# Minibinder substitutions against an Odoribacteraceae DUF4494 domain-containing protein

The starting design is a 68-residue, three-helix minibinder lying along a helix of the target, a DUF4494 domain-containing protein from Odoribacteraceae.

Target sequence: MFNTLFYPTTMNRKEYLIAQGNVQKDVSALAETLKTQLAVFPEAIKVGEELKVIGFKGETLNDLYLICTRGEDEEVYELKYTILTRKSQDGLTTPSEIPCNETVQEKYKDKLQFIYSIAKNMFVPALVELLLDKTIVLAGEKEVPATFHGVATKTKIKKFALIME

Starting design: SSELSDFIAFLEAMSGSGGSSGRRRRMRRILYMAIRLLRRLARSDISPELRAQVKEALAKAQELLSRV

Backbone model:
Amino acid sequence: MFNTLFYPTTMNRKEYLIAQGNVQKDVSALAETLKTQLAVFPEAIKVGEELKVIGFKGETLNDLYLICTRGEDEEVYELKYTILTRKSQDGLTTPSEIPCNETVQEKYKDKLQFIYSIAKNMFVPALVELLLDKTIVLAGEKEVPATFHGVATKTKIKKFALIME
Amino acid sequence: SSELSDFIAFLEAMSGSGGSSGRRRRMRRILYMAIRLLRRLARSDISPELRAQVKEALAKAQELLSRV
């Protein structure tokens, strides 16, 4: 109960009902704003989805983005590089521990090189040479617990692979 | 409440401006705080109708967080 924010303990019934009505109005407005924002942000990359790397922006590994196209419409998608190498907060889940999805493994067989492994210790120029004009695929993912700004949440650790010719 | 109004105002300020890592980082922070508040509200002594609306908003916030 959040009695100090919304429902003071000394509130009479009429004041309580008015306060609840005001909260309901604000929750409805928040839901509408969230709906508007959902229409703006692209859907998350799905397991099995290919991305064609067409460029880069940024100068250091921490601010590097892969400029990709996705789907038949070649929609531009900016993928932050650190997502390709991210580990769980406790360090216990890395991309290497995530199994490759069975459908992805069957489709590509021995043509996958997992980016977490092959990009290890590379600087930006080497990464550009490795990935530019190549196709990568989300080969697997695992949802793990996370804490961010004091909020318990979940995040996904993603296993990306380079598709070899 | 005033906390909800603040979250609405912040989210509206982010609308239509997509793109930058600074804006995405701020959006994520706002969403984490909104999720925290919505979870607290969902567990509180509120009407079943309001609880359903809160859970729906919570689901939207979590989905948006996955996209940001």

Binder helices 1 and 3 meet the target's helical stretch from Q20 to L38, with binder L64 and R67 beside target F41. Binder helix 2 also reaches target F148 to T153. All structures and outcomes here come from computation, with nothing measured in an assay. Substitutions are in the binder, and each variant is made from and compared with the current lead, initially the starting design.

## S1K+L64Y+L65I

S1K+L64Y+L65I is predicted to bind far worse, and has no reliable pose. L64 normally rests on target Q37, L38 and F41, where tyrosine may be too bulky, though the other substitutions could contribute.

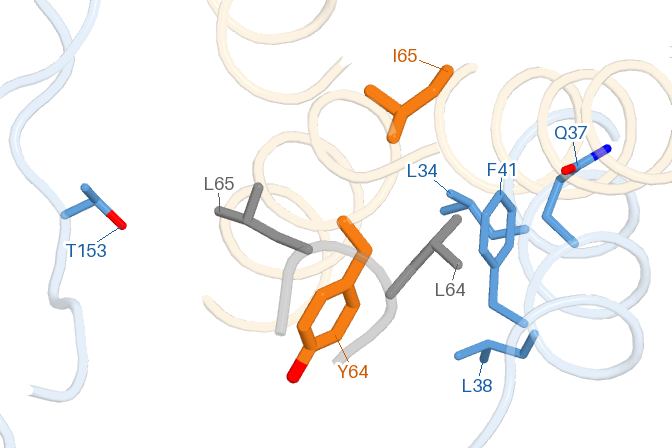
L64Y and L65I overlaid on the earlier pose near target Q37, L38, F41 and T153, with old side chains gray, new ones orange and target residues blue. These views use one predicted model apiece and draw its polar contacts as dashes; the discussion ignores those that don't recur across predictions.

## G19S+Q53K

G19S+Q53K is a better predicted binder and becomes the current lead. Loop position 19 makes no lasting target contact, and K53 gives up glutamine's hydrogen bond to target Q24. Binder L37 and R40 gain packing on target F2 and F6, respectively, but the cause of the improvement is unclear.

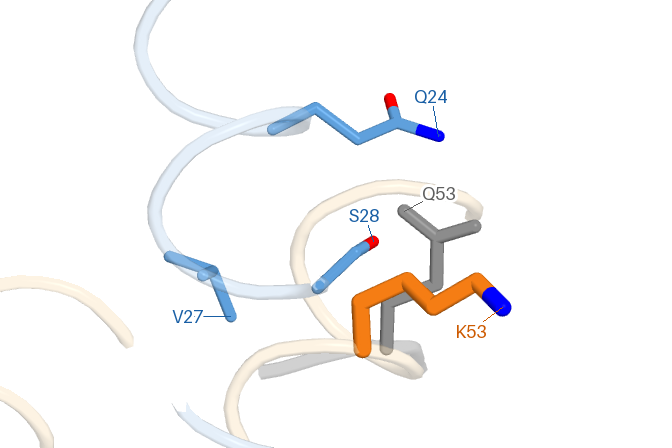
Q53K beside target Q24, V27 and S28.

## Y32V+R40F+K60V

Y32V+R40F+K60V ranks about level, so the current lead stays. V32 keeps target F148 and V151 but loses H149 and T153. F40 still meets target F6, and V60 sits on target L34 and K35. Either the tyrosine's reach is dispensable or the other changes compensate.

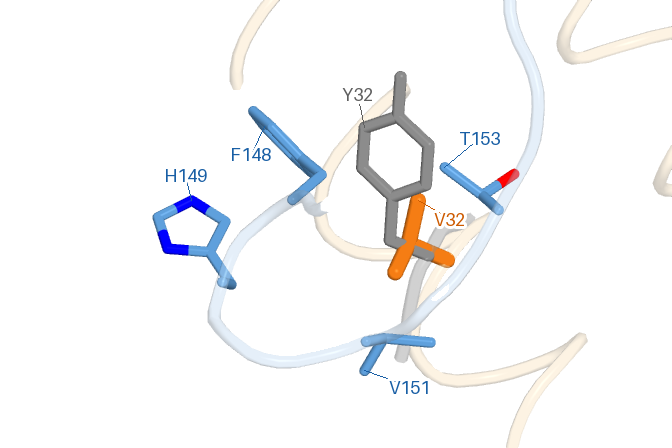
Y32V beside target F148, H149, V151 and T153.

## S1A+L4A+M27R

S1A+L4A+M27R brings a large predicted loss, leaving the pose uncertain. Alanine probably cannot replace L4's packing on target F2, D26 and V27, while arginine puts a charge where M27 meets target F41.

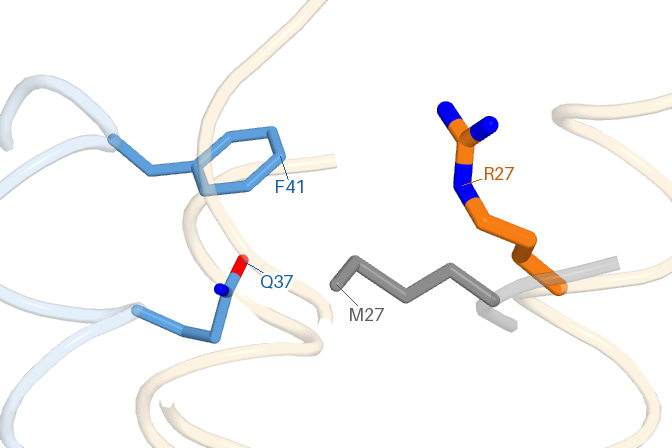
M27R overlaid on the earlier pose near target Q37 and F41.

## L4V+A61E+L64G

L4V+A61E+L64G ranks far lower, with no dependable pose. Glycine removes L64's side chain, valine shortens L4, and glutamate brings charge to where A61 touches hydrophobic target L34. Any of these could be responsible.

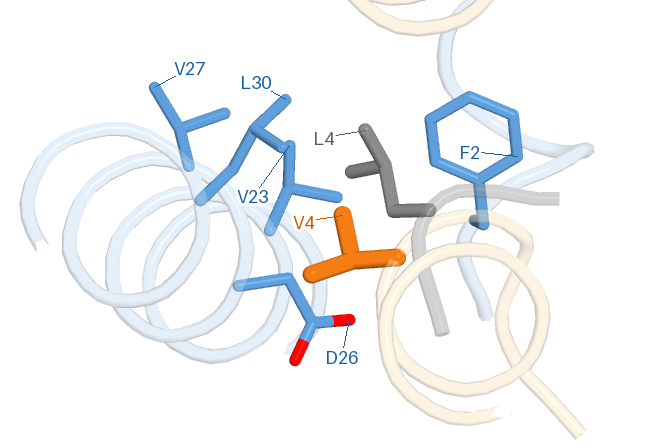
L4V overlaid on the earlier pose near target F2, D26 and V27.

## L11F+L31F+K60M

L11F+L31F+K60M leaves predicted binding about unchanged and is not kept. F11 spreads across target L30, T33, L34 and Q37, F31 reaches target Q37 and F41, and M60 adds target K35. Lost packing on target F2 and F6 may offset the extra coverage.

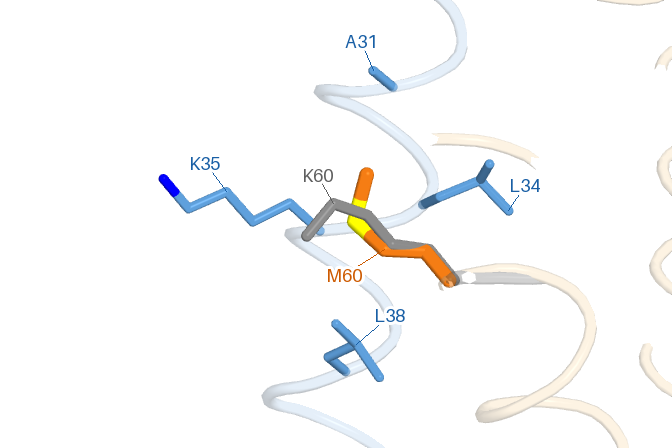
K60M beside target A31, L34, K35 and L38.

## E3I+S19V+L37F

E3I+S19V+L37F is a far poorer predicted binder. The pose shifts, with F37 on target L30, away from leucine's partners, target F2 and F6. I3 meets target S28 and V19 forms a backbone hydrogen bond with target E78, but binder R29 loses target H149 and binder Y32 loses target V151.

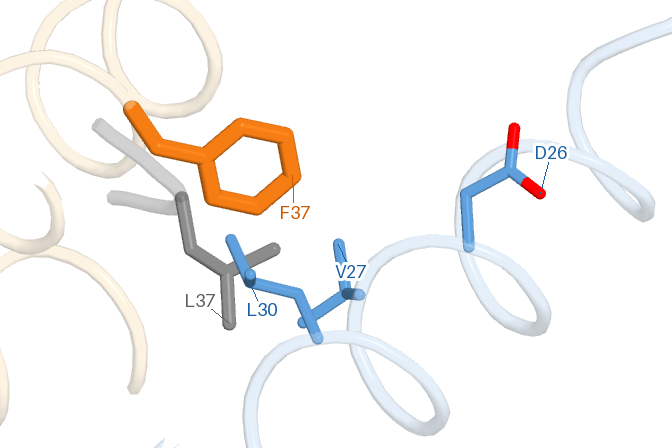
L37F near target D26, V27 and L30, with the old binder overlaid on the new pose.

## S15D+L31A+D45S

With S15D+L31A+D45S, the predicted loss is large and the pose unresolved. S15 and L31 only graze the target, and D45 bonds to target Y16 through the backbone, so the contacts explain little.

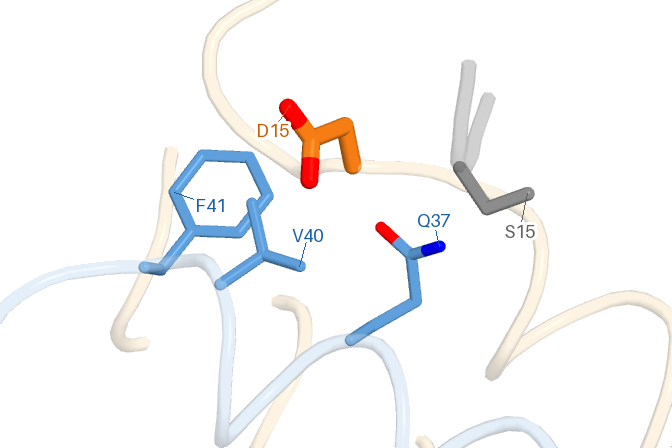
S15D overlaid on the earlier pose near target Q37, V40 and F41.

## I8V+L37I+L41A

I8V+L37I+L41A is predicted to bind much worse. V8 keeps target A29 and L30, but I37 loses target F2 and F6, and A41 loses target L5, F6 and V23. Uncovering this hydrophobic patch is the likely cost.

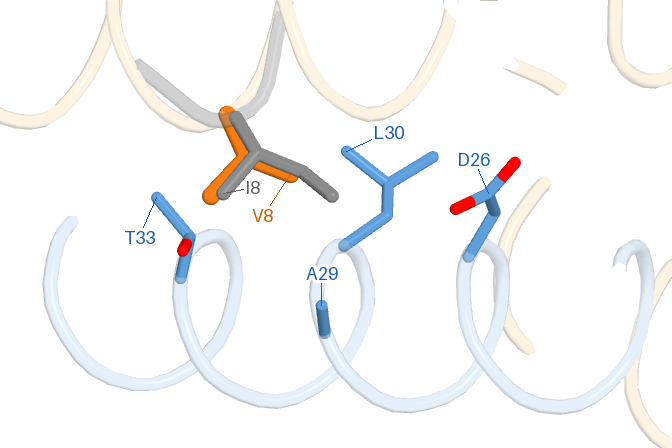
I8V beside target A29 and L30.

## S1H+L41M+A57S

S1H+L41M+A57S ranks much lower and yields no trustworthy pose. Methionine may fit L41's hydrophobic patch less well than branched leucine, and serine adds a hydroxyl where A57 meets target A31.

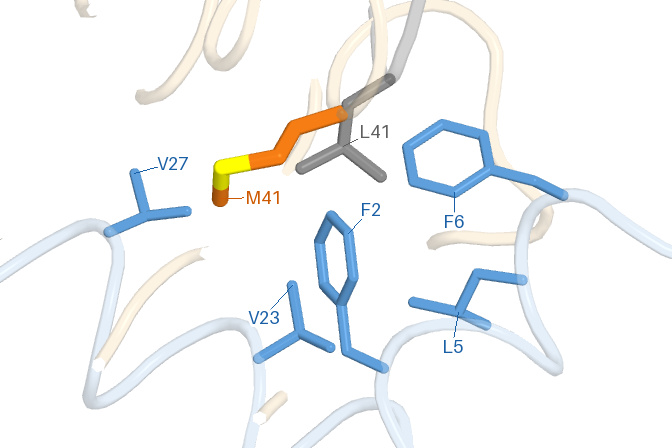
L41M overlaid on the earlier pose near target L5, F6 and V23.

## M27P+I35A+A61D

M27P+I35A+A61D is a large predicted loss, without a credible pose. Proline may distort helix 2 beside target F41, and aspartate, like glutamate earlier, places charge against target L34.

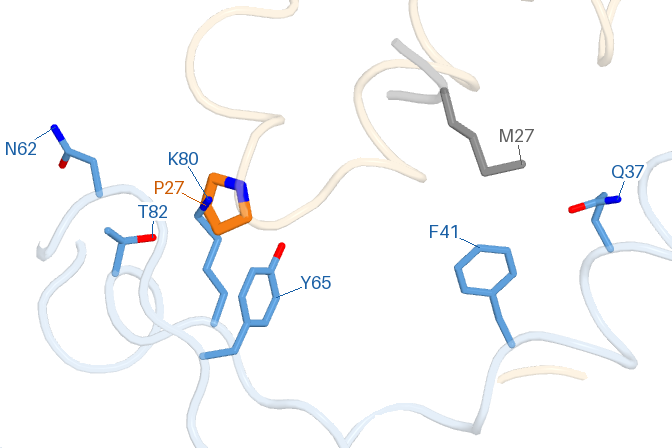
M27P overlaid on the earlier pose near target Q37 and F41.

## S1N+I46H+S66N

S1N+I46H+S66N is a poorer predicted binder. Position 1 trades packing on target F2 for a backbone hydrogen bond to target D26, while the other two positions are peripheral. Binder L4 also loses target F2, and binder L37 and R40 lose target F6, which may explain the drop.

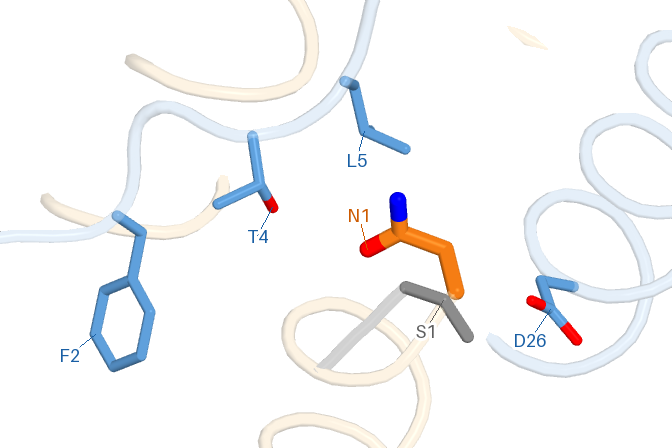
S1N near target F2 and D26.

## A57V+K60I+Q62F

A57V+K60I+Q62F is predicted to bind better and takes over as the current lead. In helix 3, V57 extends alanine's contact with target A31 to V27 and L30, plausibly filling a hydrophobic gap. I60 lies on target L34 and K35, as valine did in a level variant, and F62 just brushes target T153. No substitution is isolated, and the gain comes despite lost packing on target F6.

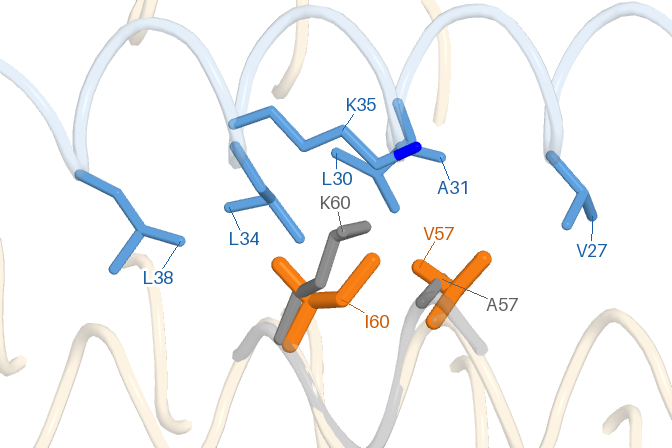
A57V and K60I beside target V27, L30, A31, L34 and K35.

## L4A+M27N+R39E

L4A+M27N+R39E ranks far lower, and its pose cannot be trusted. Besides trimming L4 and making position 27 polar, it replaces R39, which hydrogen-bonds to the backbone of target A152. Glutamate cannot act as that donor.

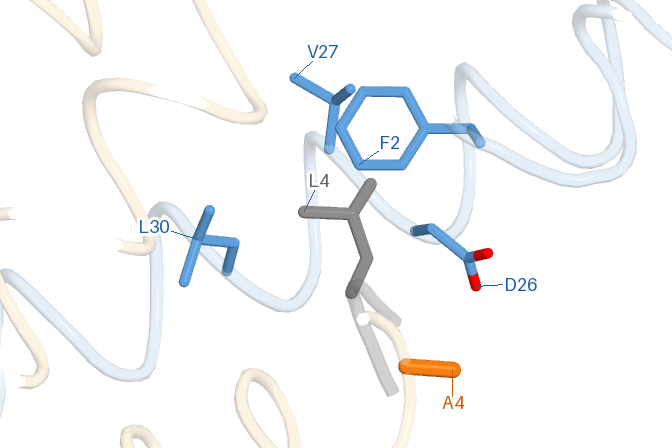
L4A overlaid on the earlier pose near target F2 and D26.

## S2N+E63Q

S2N+E63Q gives a predicted loss. Position 2 has almost no target contact, and Q63 touches target L38 as glutamate did. Losing the negative charge might matter, but the contacts offer no explanation.

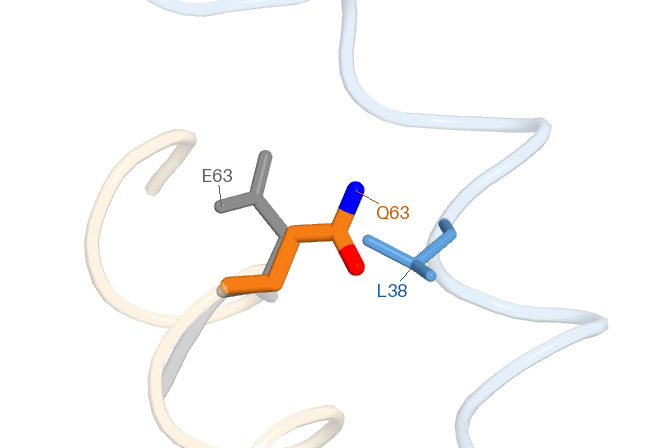
E63Q beside target L38.

## M27I+L41M+R67A

M27I+L41M+R67A is predicted to bind far worse, with no well-defined pose. Alanine cannot reproduce R67's hydrogen bonds to the backbone of target L38 and F41, or its reach to target P42 and E43. M27I and L41M, also at the interface, may share the blame.

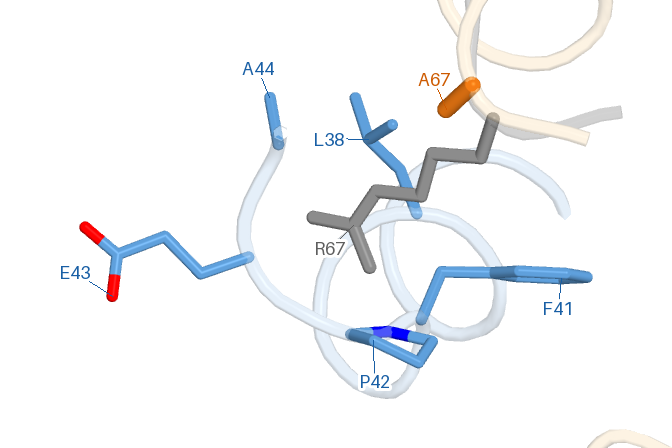
R67A beside target L38, F41, P42 and E43.

## L4F+R39I

L4F+R39I ranks lower. F4 keeps target D26 but exchanges F2 for L30. I39 packs against target V151, which binder Y32 no longer touches, and forfeits the hydrogen bond to target A152. Hydrophobic contact may be a poor replacement for that bond.

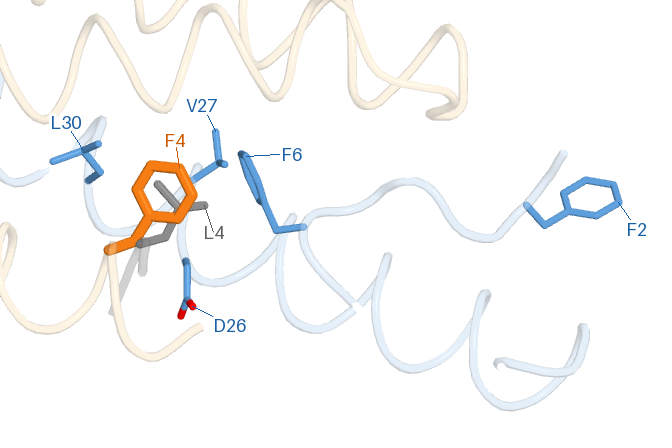
L4F near target F2, D26 and L30.

## I8A+E12L+M14E

I8A+E12L+M14E is a predicted gain and becomes the current lead. A8 retains target L30 but releases A29, L12 skims target T33 and Q37, and E14 makes no lasting target contact. Binder L11 gains target L34, so helix 1 may seat better, though no single substitution can be credited.

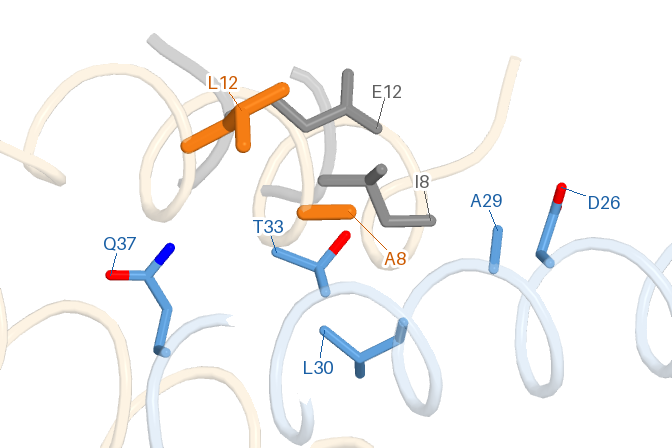
I8A and E12L near target A29, L30, T33 and Q37.

## R29N+I46Y+E63W

R29N+I46Y+E63W is a much poorer predicted binder. N29 replaces packing on target H149 with a hydrogen bond, Y46 covers target Y16, Q20 and V23, and W63 stays on target L38. Binder Y32 loses target V151 and binder R67 loses target P42, but these changes hardly explain so large a drop.

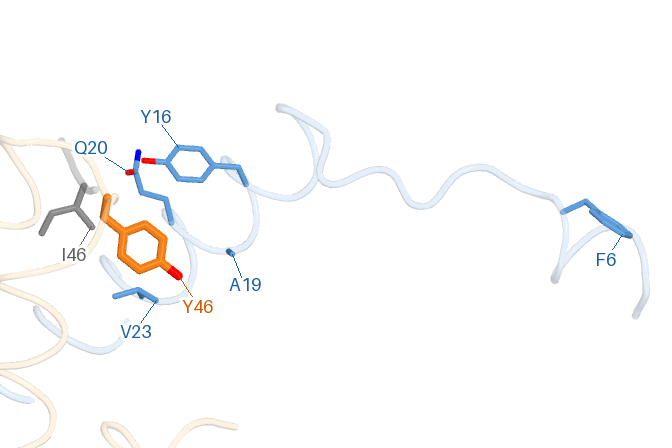
I46Y beside target Y16, Q20 and V23.

## Final design

The best design carries G19S+Q53K, A57V+K60I+Q62F and I8A+E12L+M14E. It is predicted to bind far better than the starting design, with a confidently modelled interface.

Final sequence: SSELSDFAAFLLAESGSGSSSGRRRRMRRILYMAIRLLRRLARSDISPELRAKVKEVLAIAFELLSRV

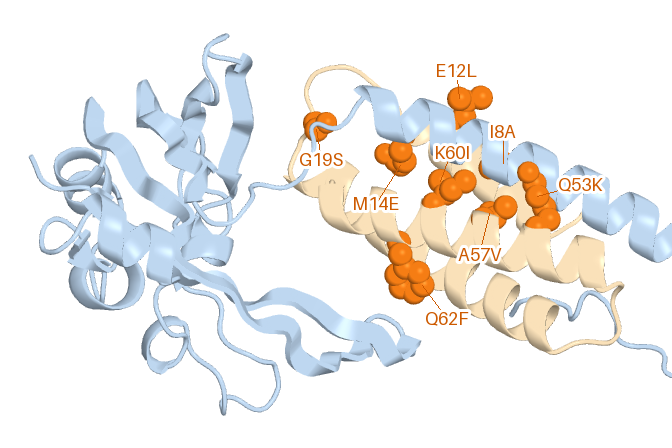
The final complex, with the target pale blue, the binder pale orange and side chains that differ from the start as orange spheres.

## What the target wants

The predictions favor hydrophobic side chains along the target helix: binder L41 and L50 on target V23, V57 on target L30 and A31, L11 and I60 on target L34, and L64 on target L38 and F41. They also favor arginines at binder 39 and 67, which hydrogen-bond to the target backbone. Binder Y32 covers the surface around target V151, although valine appears tolerable, and a small alanine suffices at binder 8.

Since substitutions come in groups, the cautions are inferences. Every variant replacing binder L4, M27, L37, R39, L41, E63 or L64 ranks lower, as do those with an acidic residue at binder 61. The predictions favor keeping those residues, leaving position 61 small and nonpolar, and not adding aromatic bulk simply to cover more of the target.